A nanobody against ribosomal protein bS6

A phenylalanine on one strand of the target offers its aromatic ring to the binder, amid a site built from strands, a helix and loops. The target is the small ribosomal subunit protein bS6 from an unclassified Hydrogenobaculum, possibly one domain of it. Every structure and binding effect described here is computed rather than measured.

Target sequence: MSSKHYRAQRMYESVVVFKPTLTEDEYNTKLNEVKDFIAKKGGNIVHEEDWGTKNLAYKISGFGHGRYHFFKIFSTNPQLPNDLDFYYKINEDVIRWLNILSKETNEEKVSQ

Starting nanobody: EVQLVESGGGLVQAGGSLRLSCVASGITIKNRNMAWYRQPPGNERDWVATIYGSTPYYADSVKGRFTVSRDNAKNTLYLQMNSLEPEDTATYYCWDARNLIWGQGTLVTVSS

A model of the two together, with the target as the first chain:
């Protein structure tokens, strides 16, 4: 019984890097598609940041820079990071990504 | 002070229906990312449904049977539960993504 509850309430951090050649409208469309996927898989985005365009330490797919976006995601789906890794891997507009378990926890806060 | 108060739980026979309510105060629920979770007896809290703006998402186990919605005028989130099964027995919690706050829960018991 005890080991299963460690995975029930997890906070994940996801950084995704898009091709810099997307227009603002294309970028927003693709970003919304990522958010839709996260929600379909039981992830709930609690915070996000647009980190803008940043230089890469080396070229990826011929690009020297990319457009970074950060998500903090609350979920009880232990497969979420694997599902999101696969989604990013097959997405032609994503050139780099990282999904990790956050040290931050969502301790139970019950409203009064 | 943010408060989420669930109600509408009770004893129902398999095949029956219940509608759960979550009345919010201290926040305005319009366009917020909110969710329902459930905790079966002796088990971990698990995701049921999320509403992003007007778009709902559901766990596979409840798709087609449960509907999440909100009434902005009453500042209330709903979970309509149809075709209930004994496996749906749980304490159901409302959750607000922005403040990371849970309601106190409402017990649903589905008898065979």
């Amino acid at each position: 019984m005890s080991s299963k509850h460690y995975r029930a309430q997890r906070m994940y951090e996801s950084v995704v890097v898009f091709k810099p050649t997307l227009t603002e409208d294309e970028y927003n469309t693709k970003l919304n598609e990522v958010k839709d996927f996260i929600a379909k898989k039981g992830g709930n985005i609690v915070h996000e940041e647009d980190w803008g365009t940043k230089n890469l330490a080396y070229k990826i797919s011929g690009f020297g820079h990319g457009r970074y976006h950060f998500f903090k995601i609350f979920s009880t789906n232990p497969q979420l990071p694997n599902d999101l890794d696969f989604y990013y891997k097959i997405n032609e507009d994503v050139i780099r990504w990282l999904n990790i378990l956050s040290k931050e926890t969502n301790e139970e806060k019950v409203s009064q | 002070e943010v408060q989420l108060v669930e109600s509408g739980g009770g004893l129902v026979q398999a095949g029956g229906s219940l509608r759960l309510s979550c009345v919010a105060s201290g926040i305005t629920i319009k366009n917020r990312n909110m969710a329902w979770y459930r905790q079966p007896p002796g088990n971990e809290r698990d995701w049921v449904a999320t509403i992003y703006g007007s778009t709902p998402y559901y766990a596979d186990s409840v798709k087609g049977r449960f509907t999440v919605s909100r009434d902005n005028a009453k500042n209330t989130l709903y979970l309509q539960m149809n075709s209930l099964e004994p496996e749906d027995t749980a304490t159901y919690y409302c959750w607000d993504a922005r403040n990371l706050i849970w309601g106190q829960g409402t017990l649903v018991t589905v008898s065979s």

Numbering is sequential along each chain and follows no antibody scheme. The phenylalanine, F74, meets binder residues Y37, W95 and W102. The binder's CDR2 reaches the target helix bearing D36, A39 and K40, while its framework holds the target's tail, E108 to Q112. Each substitution is made in the binder and judged against the incumbent, the best design so far.

1. W95D sends predicted binding far below that of the starting design. This CDR3 tryptophan rests against target N44, V46 and F74 and hydrogen-bonds to N106. With aspartate, no reliable complex emerges, plausibly because a small charged group cannot cover this largely nonpolar patch. W95 stays.

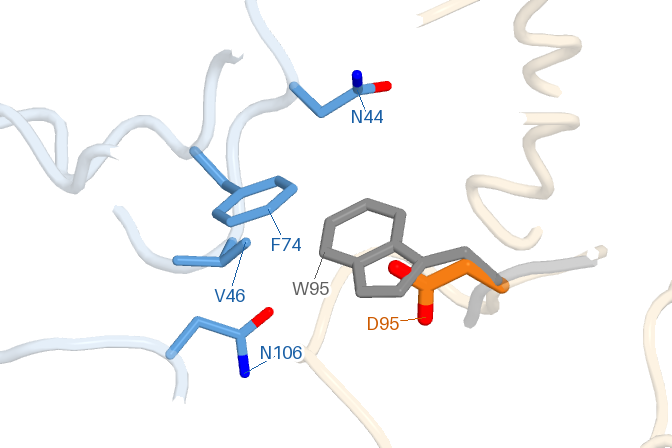
W95D overlaid on the earlier pose, with the old side chain gray, the new one orange, and target N44, V46, F74 and N106 blue. The close-ups each come from a single predicted structure, whose polar contacts are dashed; the discussion ignores those that don't recur across predictions.

2. L100Y is expected to make the nanobody bind much worse. The leucine, also in CDR3, lies against target M11, V46 and N106, whereas the mutant cannot be placed with confidence. A rigid aromatic ring may be too bulky here, and the substitution is dropped.

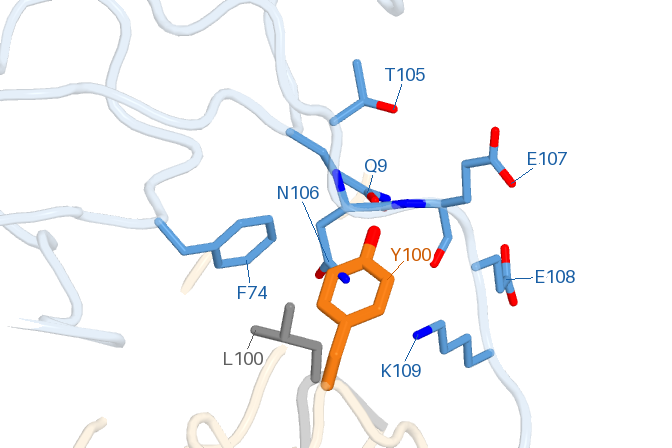
L100Y overlaid on the earlier pose, near target F74 and T105 to K109.

3. In the model, L100Q raises affinity. Glutamine keeps the contact with target V46 but gives up M11 and N106, so the contacts do not explain the gain. A flexible polar side chain may simply suit a partly exposed position. This mutant becomes the incumbent.

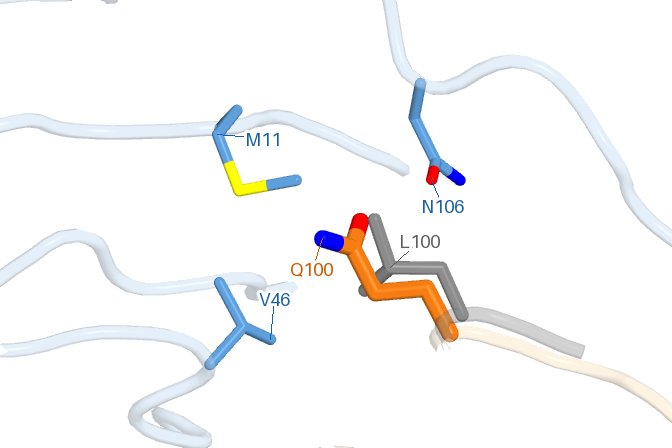
L100Q with target M11, V46 and N106.

4. The predicted consequence of T50S is stronger binding. Serine preserves this CDR2 position's hydrogen bond to target N44, and binder Y52 recovers a bond to the backbone of target G43 that the starting design also had. Removing the threonine methyl may let the loop settle more closely. S50 is carried forward alongside Q100.

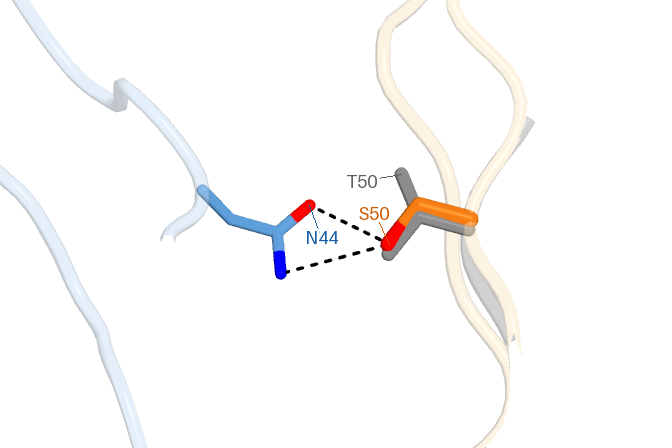
T50S with target N44.

5. With A35N, computed binding falls steeply. The CDR1 alanine only grazes target N44, yet asparagine leaves the binding mode unresolved. The likely reading is that there is little room for a larger, polar group, so alanine is retained.

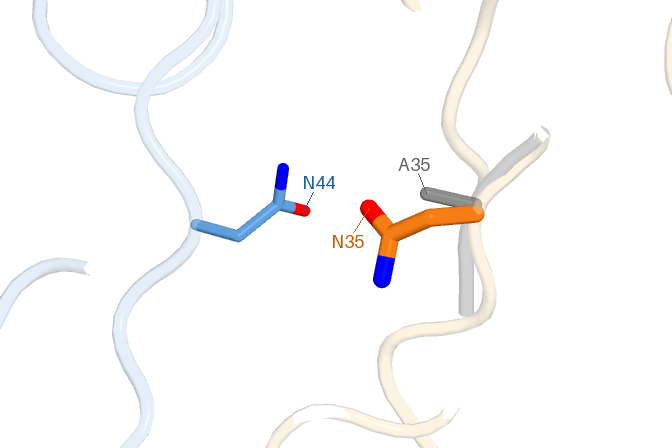
A35N overlaid on the earlier pose, beside target N44.

6. Y57F makes for a much poorer binder in the prediction. This CDR2 tyrosine lies along target D36, A39 and K40 and hydrogen-bonds to D36. Phenylalanine lacks only the hydroxyl but yields no dependable pose, which suggests that the bond to D36 helps to fix the loop on the helix. Tyrosine stays.

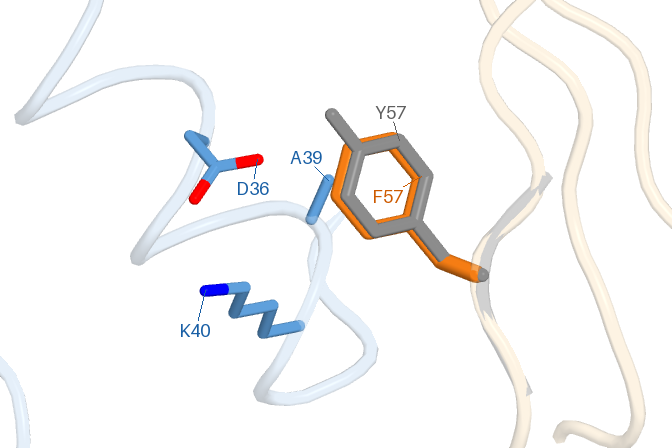
Y57F overlaid on the earlier pose, with target D36, A39 and K40.

7. According to the model, Y57I greatly lowers affinity. Isoleucine offers the target helix neither a flat ring nor a hydrogen-bond donor for D36, and the complex is again uncertain. Hydrophobicity alone appears insufficient, and the incumbent stands.

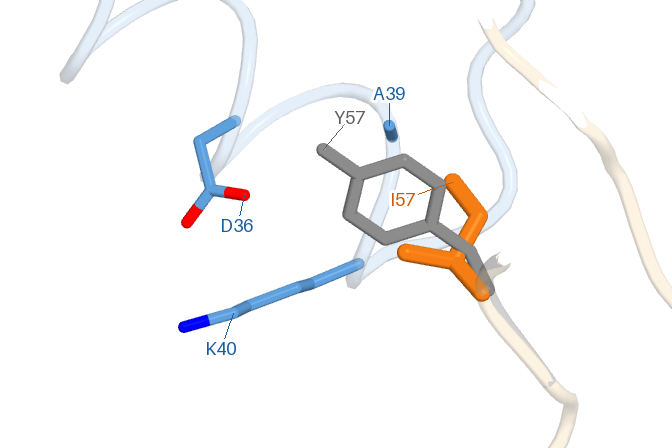
Y57I overlaid on the earlier pose, with target D36, A39 and K40.

8. N33L results in severely weakened predicted binding. The CDR1 asparagine has only a glancing contact with target I45, and the leucine mutant finds no convincing placement. So slight a contact does not account for the loss, though the amide may support the binder's own loop. N33 is kept.

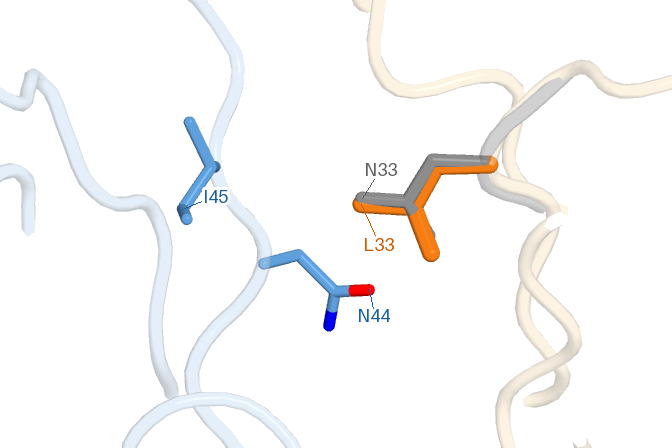
N33L overlaid on the earlier pose, with target N44 and I45.

9. T55S leaves computed binding about level with the incumbent. Neither threonine nor serine makes a lasting contact with the target from this part of CDR2, so the methyl presumably has little to contribute. The substitution is not adopted.

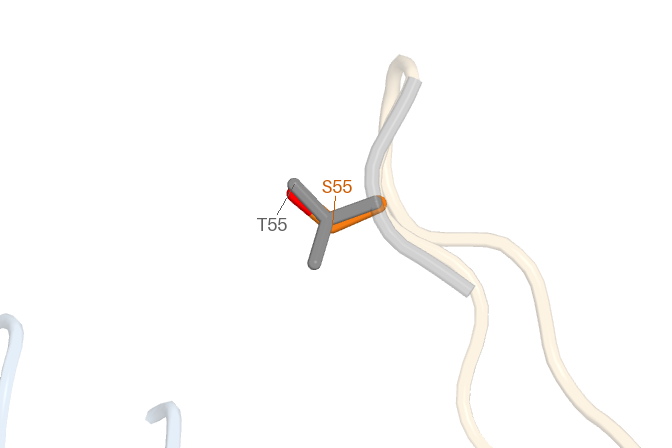
T55S, with no target residue near enough to be drawn.

10. Y57N is predicted to make the nanobody bind far worse. Asparagine still touches target A39 and K40 but loses both the packing and the hydrogen bond at D36. Although it can donate a hydrogen bond, it seems too short to reach, and Y57 remains.

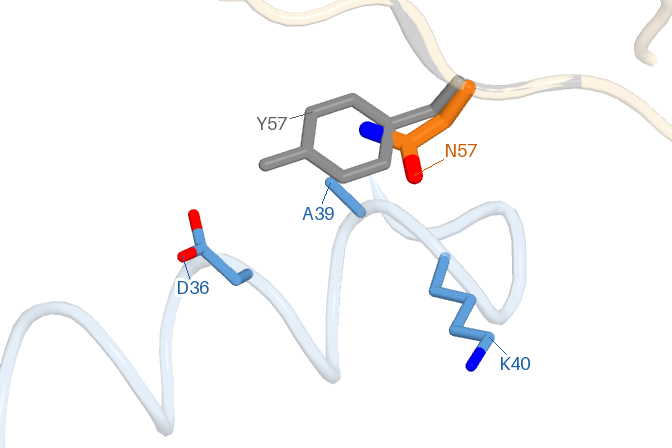
Y57N with target D36, A39 and K40.

11. By the model's estimate, Y52R boosts affinity. The CDR2 tyrosine packs against target A39 and hydrogen-bonds to the backbone of G43 and I45. Arginine exchanges these contacts for packing on K35 and a salt bridge with D36. Pairing with the helix's negative charge apparently outweighs the lost bonds, and R52 joins S50 and Q100 in the incumbent.

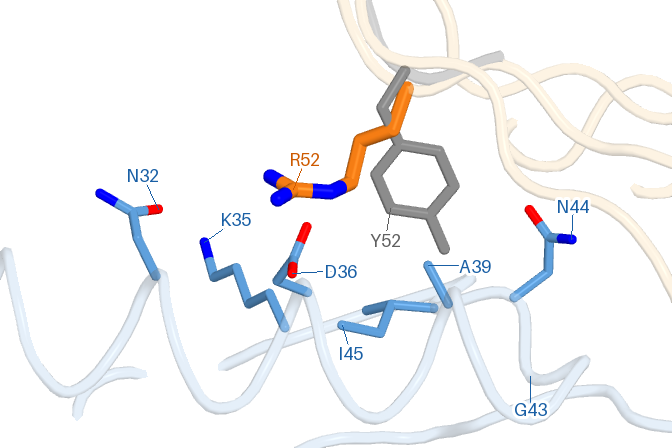
Y52R with target K35, D36, A39, G43 and I45 among the residues drawn.

12. The expected effect of R52K is weaker binding. Lysine keeps the salt bridge to target D36 but no longer lies against K35. Charge thus seems only part of the benefit, with arginine's longer reach and flat guanidinium probably supplying the rest. Arginine is retained.

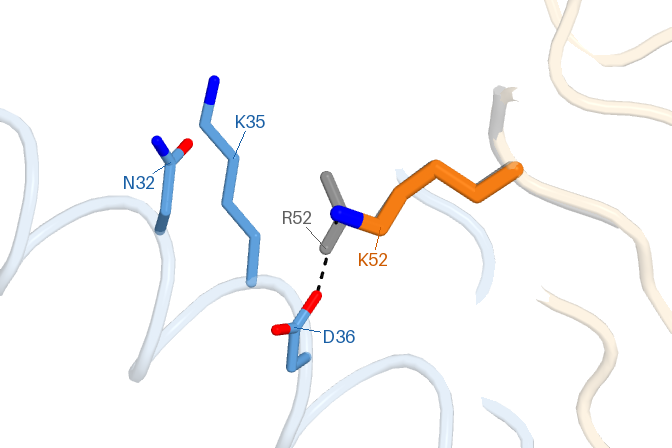
R52K with target N32, K35 and D36.

13. With A97P, predicted binding is essentially flat. The CDR3 alanine brushes target I45 and V46, while proline packs against N44 instead. The position appears to tolerate a small ring without profiting from it, and alanine stays.

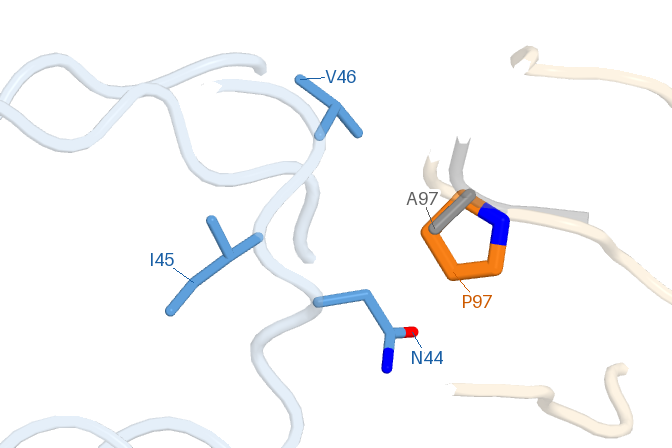
A97P with target N44, I45 and V46.

14. Y57P yields a nanobody expected to bind much more weakly. Proline keeps only the contact with target A39, abandoning D36 and K40. It has neither the reach nor the hydroxyl of tyrosine and may also distort the backbone. The mutant is set aside.

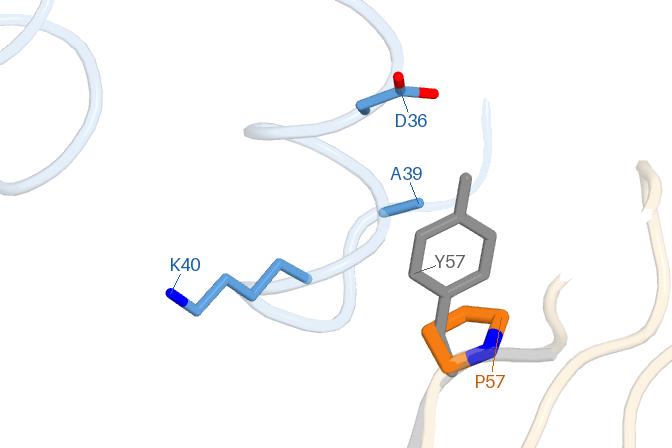
Y57P with target D36, A39 and K40.

15. In the model, W95F scarcely alters affinity. Phenylalanine still packs against target N44 and F74, although the V46 contact disappears, as does the hydrogen bond from binder Q3 to the backbone of target Q112. Taken with the aspartate mutant, this suggests that an aromatic face matters more than tryptophan's full size. The incumbent keeps W95.

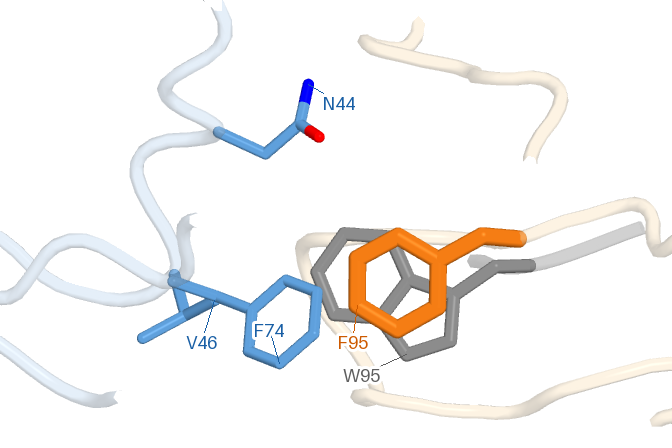
W95F with target N44, V46 and F74.

16. Y57D brings a large loss of predicted binding, with no trustworthy pose. Aspartate removes the ring that covers target A39 and K40 and puts a negative charge near D36, where tyrosine donates a hydrogen bond. Repulsion may therefore compound the lack of reach. Tyrosine is retained.

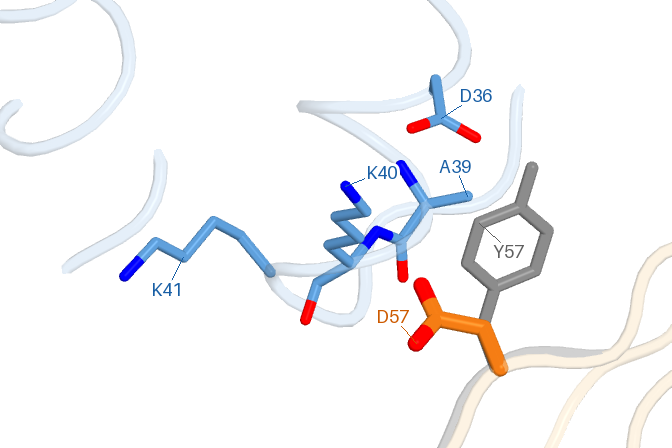
Y57D overlaid on the earlier pose, with target D36, A39, K40 and K41.

The best design overall carries T50S, Y52R and L100Q. It is predicted to bind far better than the starting nanobody, through a confidently modelled interface.

Final nanobody: EVQLVESGGGLVQAGGSLRLSCVASGITIKNRNMAWYRQPPGNERDWVASIRGSTPYYADSVKGRFTVSRDNAKNTLYLQMNSLEPEDTATYYCWDARNQIWGQGTLVTVSS

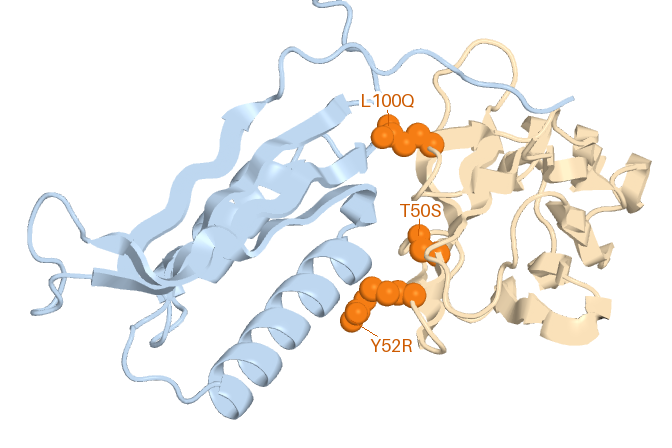
The final complex, with the target pale blue, the binder pale orange, and side chains that differ from the start as orange spheres.

At the target helix, the predictions favor two long binder side chains converging on D36. Tyrosine at 57 appears to need both its ring and its hydroxyl, since none of the replacements tried comes close. At 52, arginine, which pairs with D36 and packs on K35, is preferred to tyrosine or lysine.

On the strands, the predictions favor an aromatic residue at binder position 95, either tryptophan or phenylalanine, against target N44 and F74. They also favor serine at 50 to hydrogen-bond with N44, and glutamine at 100 beside V46. The binder's framework completes the interface, with Y37 on F74, D46 and W47 bonded to T76, R45 paired with E108, and W102 making backbone bonds to K109 and S111, although these positions are not varied here.

The changes to avoid are replacing Y57 or introducing aspartate at 95, tyrosine at 100, asparagine at 35 or leucine at 33. The last two show that a residue with little target contact is not necessarily free to change, whereas serine at 55 and proline at 97 are predicted to make little difference.